# Reading a nanobody interface through its mutations

The target is a bacterial DUF5615 domain-containing protein. Its site combines helices, strands and loops, with aromatic side chains set among polar ones.

Target sequence: MKPRFLLDENVSLNVQTQLKRLGNEIVVLAVGDPDAPSKGTQDPEILLWLEANDFILVTENRRTMPDHLTRHYEEGHFVPGILWIRPRTSLGRIVETLFQLWLSSEHEQFLHRNEFIP

Starting nanobody sequence: QVQLQESGGGLVQPGGSLRLSCAASGFNFSKAAMSWVRQAPGEGREWVSSIIPIRNRTFYAKSVKGRFTIARDNVKNTLYLLMDSLKSDDTAVYYCAKVTLFPYDAEYSWGQGTQVTVSS

All structures and outcomes here are computed predictions, not laboratory measurements. Numbering is sequential along each chain and follows no antibody scheme.

Initially, the binder's CDR2 loop covers target F78 and L111, while CDR3 reaches target P66, Y73, W84, H112 and F116. Each variant mutates the baseline, the best binder design so far.

## S50D and A106M

Binder S50 grazes target L111 and H112, and binder A106 grazes that same histidine. Is the S50D, A106M variant predicted to be tighter or looser? Neither: it roughly matches the baseline, which stays.

The aspartate packs against both target residues and hydrogen-bonds to the histidine, while the methionine remains peripheral. The cost of burying a charge may offset the new bond.

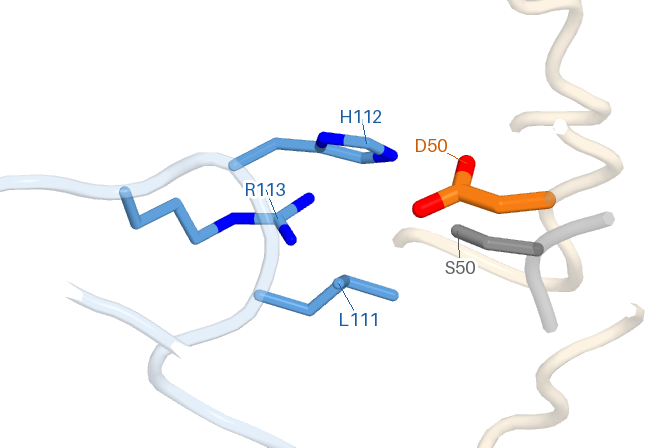
S50D near target L111, H112 and R113, with the old side chain gray, the new one orange and target residues blue. Throughout, dashed lines are the polar contacts of just the one model drawn; the description keeps to bonds found in a majority of the models.

## I52M

In CDR2, I52 rests against target F78 and L111. Does I52M bind more tightly in the model? Yes, and it becomes the baseline.

Methionine keeps target F78 and trades L111 for H112. Its flexible, unbranched chain may fit this surface more easily.

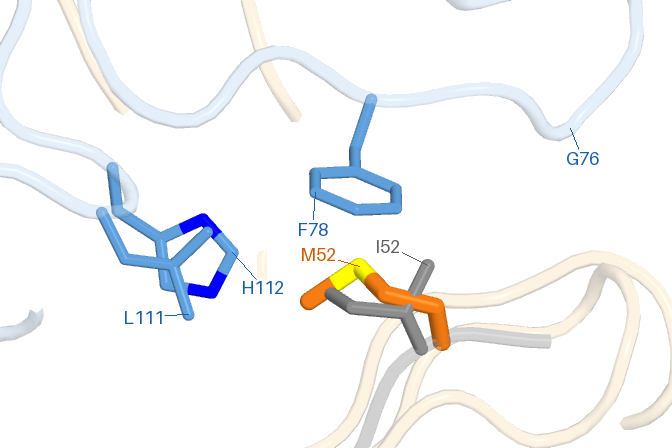
I52M near target G76, F78, L111 and H112.

## F102K and D105G

In CDR3, the backbone of F102 hydrogen-bonds to target N114, which binder D105 only brushes. Do F102K and D105G weaken or strengthen the predicted grip? They strengthen it, and both carry forward.

Lysine keeps the backbone bond, and glycine skims target H112 and N114. These similar contacts do not explain the gain.

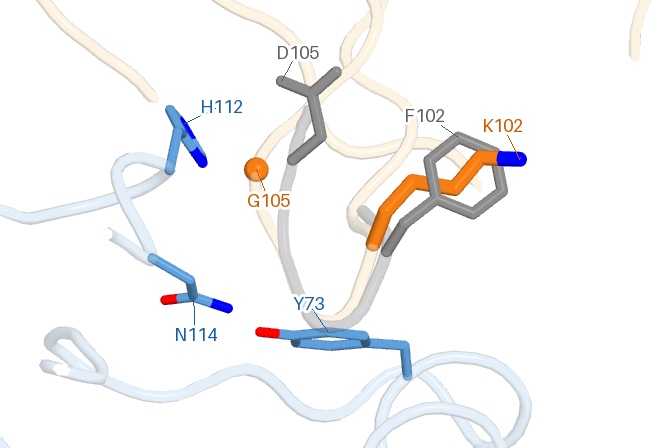
F102K and D105G near target Y73, H112 and N114.

## K102S and G105N

Binder K102 and G105 both meet target N114. Do K102S and G105N make the modelled binding tighter or looser? Looser, so the baseline stands.

Serine retains the backbone bond, and asparagine brushes target N114. The loop may miss glycine's freedom, though either mutation could be responsible.

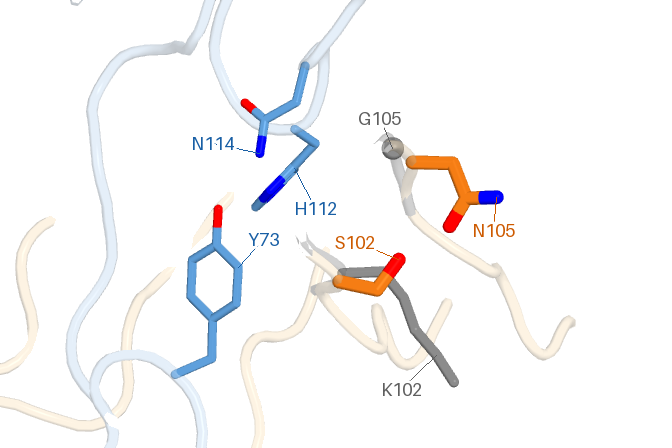
K102S and G105N near target Y73, H112 and N114.

## L101H and A106S

In CDR3, L101 contacts target Y73, F78 and H112, and binder A106 also meets that histidine. Is tighter binding predicted with L101H and A106S? Yes, and both join the baseline.

The new histidine packs against target Y73 and H112 and hydrogen-bonds to the latter, whose backbone bonds to the new serine. Binder S35 gains a bond to target H112 too. Polar partners seem to suit a ring that can both donate and accept hydrogen bonds.

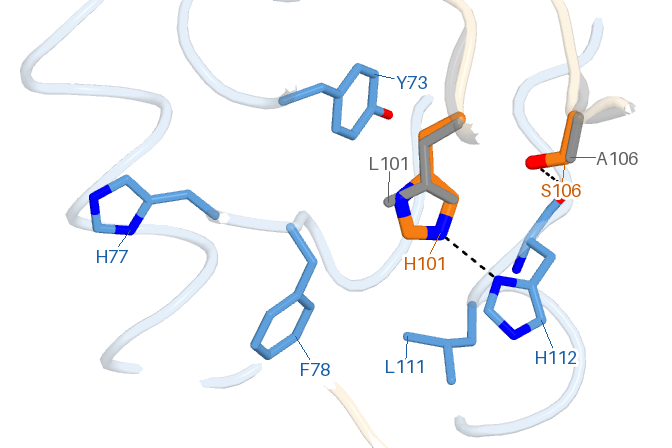
L101H and A106S near target Y73, F78 and H112.

## P103T and Y104H

In CDR3, P103 touches target P66, and its backbone bonds to target W84 and N114. Binder Y104 lies against target R62, P66, W84 and F116. Do P103T and Y104H weaken or strengthen the computed hold? They weaken it, and neither is kept.

Threonine loses the bond to target N114, and histidine packs only against target F116. The smaller ring probably covers too little of this patch.

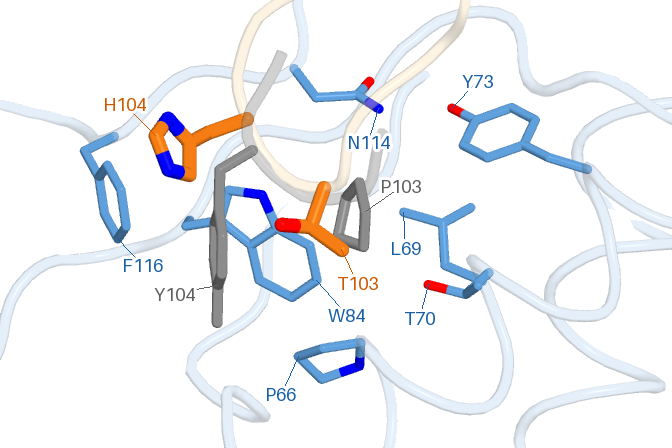
P103T and Y104H near target P66, W84, N114 and F116.

## V99T

Binder V99, in CDR3, sits against target H112. Is V99T expected to bind more tightly or more loosely? More loosely, so valine stays.

Threonine hardly reaches target H112, which now bonds to binder W47 instead of S35. Swapping a methyl for a hydroxyl may disturb the histidine's packing.

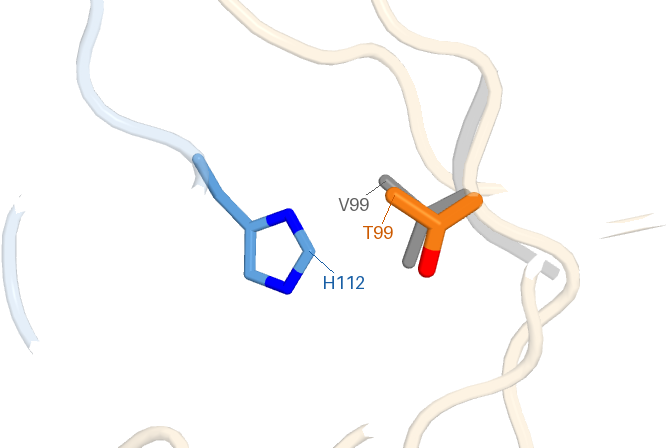
V99T beside target H112.

## G105P

In the current baseline, G105 shares a backbone-to-backbone hydrogen bond with target N114. Does G105P tighten predicted binding? No, binding is far weaker, and glycine remains.

Proline only grazes target N114. It has no amide hydrogen and restricts the backbone, either of which could break the bond.

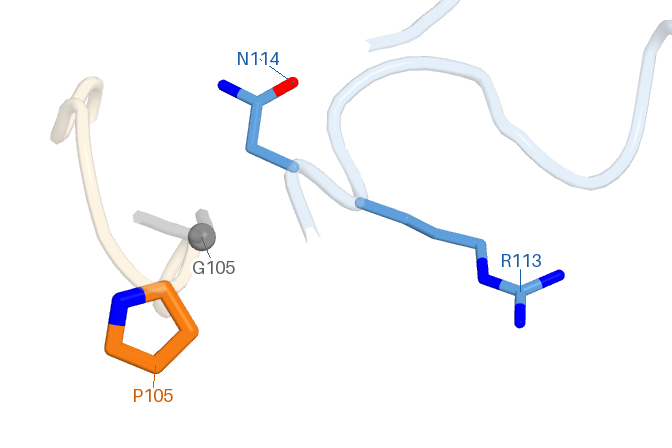
G105P near target R113 and N114.

## V99T and Y104I

Binder V99 meets target H112, while binder Y104 covers the patch around target W84. Do V99T and Y104I weaken or strengthen the modelled grip? They weaken it greatly and are dropped.

The pose shifts, isoleucine misses target P66, and binder S35 and S50 lose their bonds to target H112. Since V99T alone costs less, Y104I likely adds to the damage.

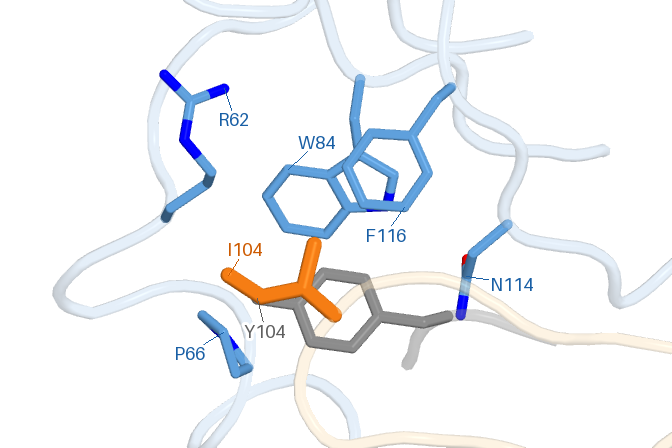
Y104I near target R62, P66, W84 and F116.

## Y104S

Binder Y104 spans target R62, P66, W84 and F116. Is Y104S a tighter or a looser binder in the prediction? Looser, so tyrosine stays.

Serine gives up this packing and merely brushes target N114. This single mutation suggests that the patch needs a broad side chain.

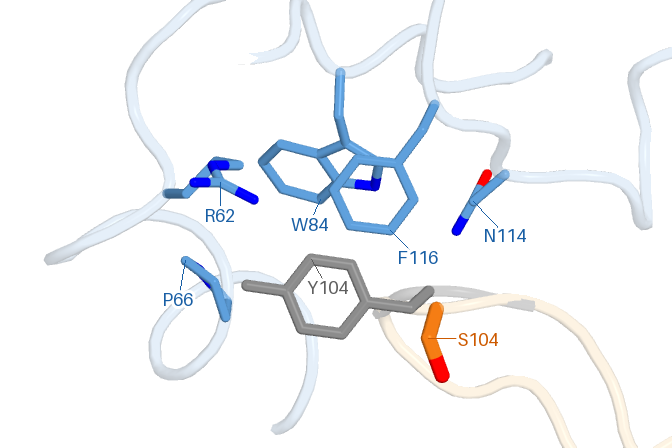
Y104S near target R62, P66, W84, N114 and F116.

## V99Q and S106Q

Binder V99 and S106 both contact target H112. Is the V99Q, S106Q variant computed to bind more tightly? No, it is much weaker and is set aside.

Binder Q106 preserves serine's contacts, but Q99 scarcely touches target H112, and binder S35 and S50 lose their bonds to it. Longer side chains may unsettle that network.

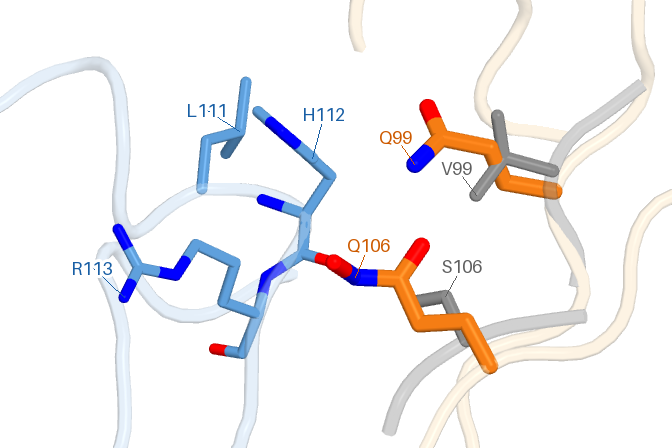
V99Q and S106Q near target L111, H112 and R113.

## F59M and Y104M

In CDR2, F59 lies on target F78 and L111, while binder Y104 occupies its own patch. Do F59M and Y104M weaken or strengthen predicted binding? They weaken it sharply, so both rings remain.

Binder M59 keeps the same partners, but M104 loses target R62 and P66. Flexible chains may replace flat rings poorly, although each mutation's share is unknown.

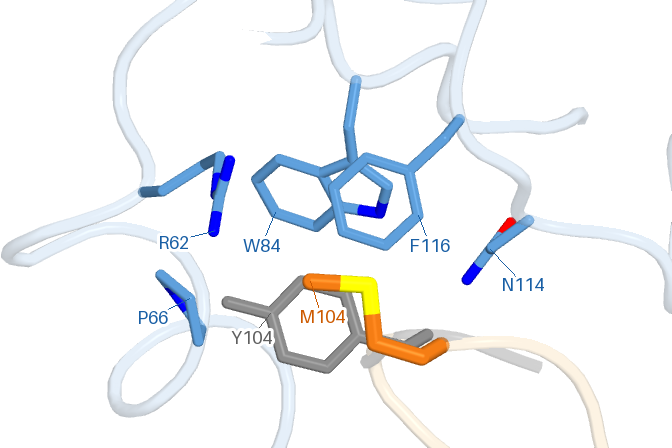
Y104M near target R62, P66, W84 and F116.

## S106F and Y108R

Binder S106 bonds to the backbone of target H112, a residue that binder Y108 only skims. Do S106F and Y108R give a tighter or a looser modelled complex? Looser, leaving the baseline unchanged.

Phenylalanine still packs but has no hydroxyl for the bond, and arginine stays marginal. The missing bond is a plausible cause.

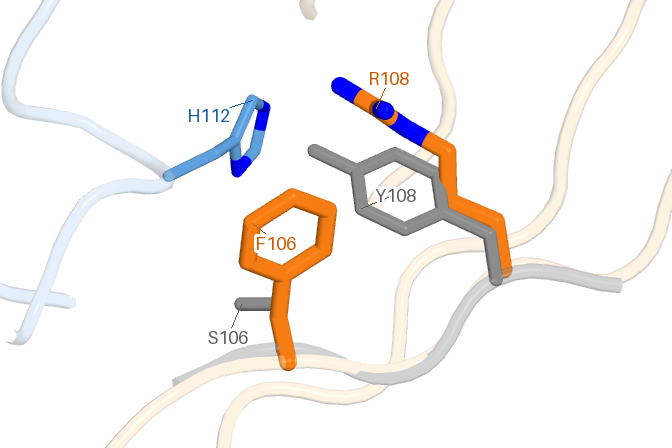
S106F and Y108R beside target H112.

## S50I and R57M

In CDR2, S50 hydrogen-bonds to target H112. Binder R57 forms a salt bridge with target D54 and leans on target F78. Is tighter binding expected from S50I and R57M? No, it is far weaker, and neither carries forward.

The binder adopts a different pose, with isoleucine on target Y73 and methionine on target W84 and N114. The lost polar contacts probably help set its orientation.

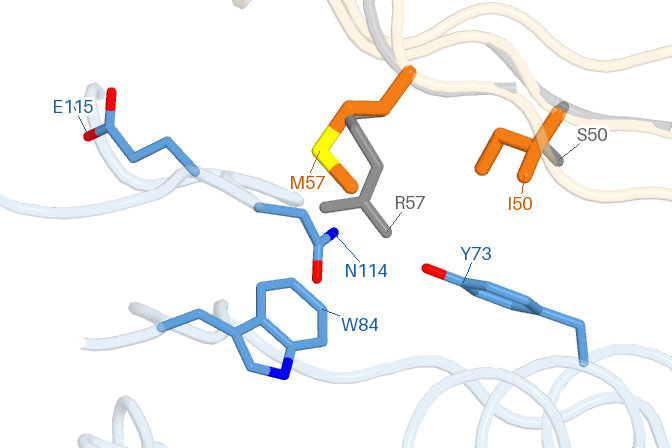
S50I and R57M near target Y73, W84, N114 and E115, with the old binder laid onto the new pose.

## S106H

Binder S106 both packs against target H112 and bonds to its backbone. Does S106H weaken or strengthen the computed grip? It weakens it, so serine stays.

Histidine touches target H112 and N114 without that bond, and binder H101 loses its hold on target H112. Extra bulk here seems to disturb a neighbor.

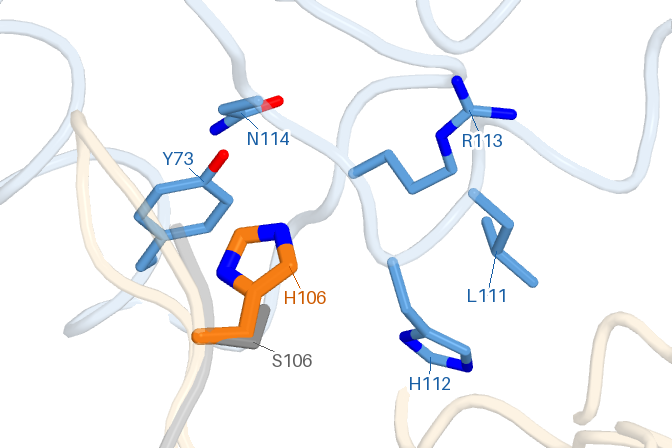
S106H near target Y73, H112 and N114.

## R57G and P103G

Binder R57 pairs with target D54, and binder P103 rests on target P66. Is the R57G, P103G variant predicted to be tighter or looser? Far looser, and it is discarded.

Binder G57 makes no stable contact, G103 makes only faint ones, and K102 loses its bond to target N114. Losing the salt bridge and proline's rigidity may both matter.

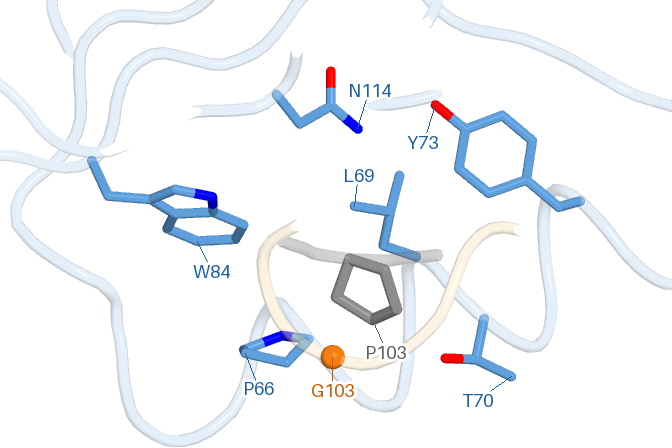
P103G near target P66, L69, T70 and W84.

## H101V

Binder H101 contacts target Y73 and hydrogen-bonds to target H112. Does H101V bind more tightly in the model? No, much more weakly, so histidine remains.

Valine packs against both, yet the bonds from binder positions 35, 50 and 101 to target H112 disappear. Packing alone apparently cannot sustain this network.

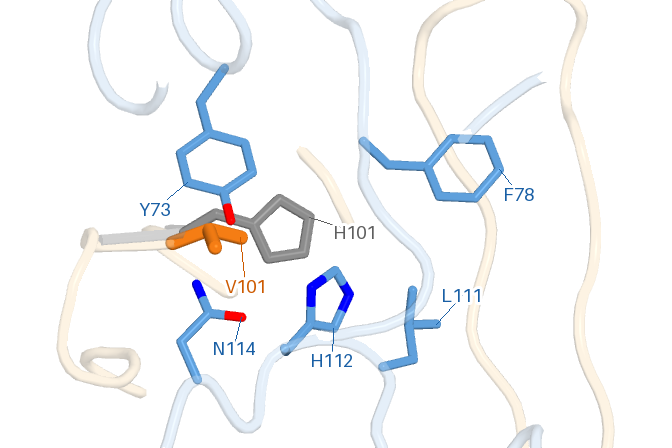
H101V near target Y73, F78 and H112.

## S50N

Binder S50 offers a hydrogen bond to target H112. Does S50N weaken or strengthen the predicted hold? It weakens it greatly, and serine is retained.

Asparagine rests against target L111, and neither it nor binder S35 bonds to target H112. The similarly sized aspartate makes that bond and is tolerated in an earlier variant, so bonding may matter more than size.

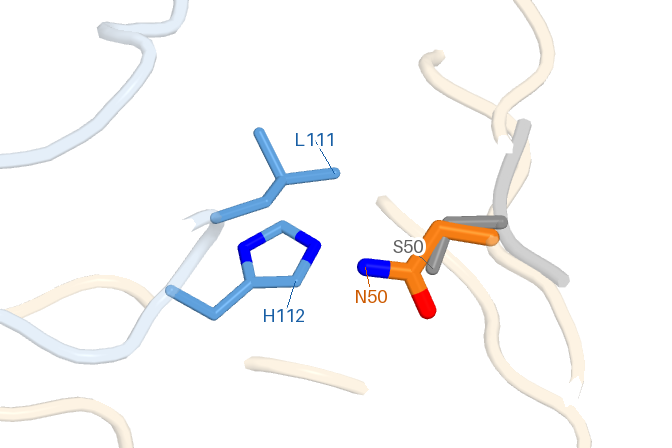
S50N near target L111 and H112.

## M52D and I54D

In this baseline, M52 contacts target F78 and L111, and binder I54 contacts target G76 and H77. Do M52D and I54D make computed binding tighter or looser? Far looser, so neither is kept.

Binder D52 only grazes target F78, and binder D54 has no lasting contact. Short, charged side chains probably prefer water to this largely nonpolar surface.

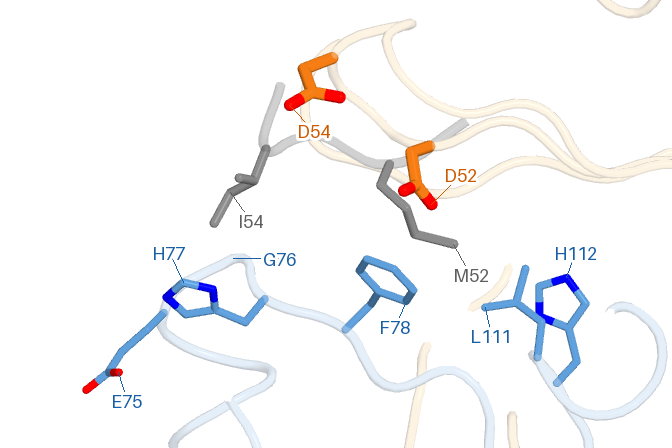
M52D and I54D near target G76, H77, F78 and L111.

## What the target wants from a binder

The best design carries I52M, L101H, F102K, D105G and A106S. It is predicted to bind far better than the start, with a confidently modelled interface.

Final sequence: QVQLQESGGGLVQPGGSLRLSCAASGFNFSKAAMSWVRQAPGEGREWVSSIMPIRNRTFYAKSVKGRFTIARDNVKNTLYLLMDSLKSDDTAVYYCAKVTHKPYGSEYSWGQGTQVTVSS

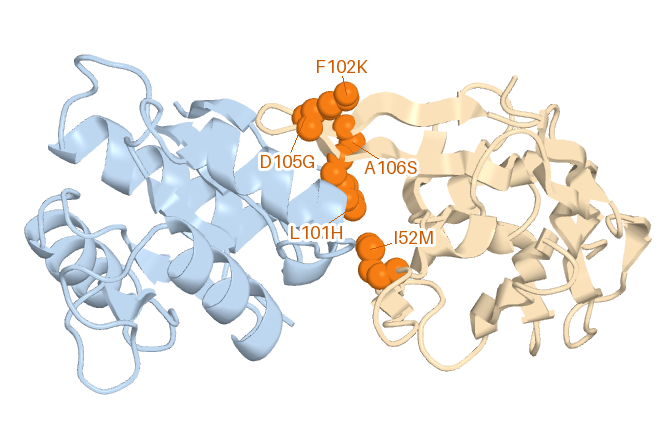
The final complex, with the target pale blue, the binder pale orange and side chains that differ from the start as orange spheres.

The predictions favor surrounding target H112 with hydrogen-bond partners: binder S35, S50, H101 and S106, supported by nonpolar V99. They also favor a broad aromatic side chain, binder Y104, across target R62, P66, W84 and F116. Nearby, binder K102, P103 and G105 bond to target N114 through their backbones, with proline and glycine probably shaping the loop.

In CDR2, they favor hydrophobic M52, I54 and F59 over the surface formed by target G76, H77, F78 and L111. Salt bridges join binder R57 to target D54 and binder K62 to target E106, although no variant tests K62.

The predictions argue against bulk at binder position 106, proline at 105, smaller side chains at 104, polar ones at 99, paired acids at 52 and 54, and mutations that strip target H112 of its hydrogen bonds.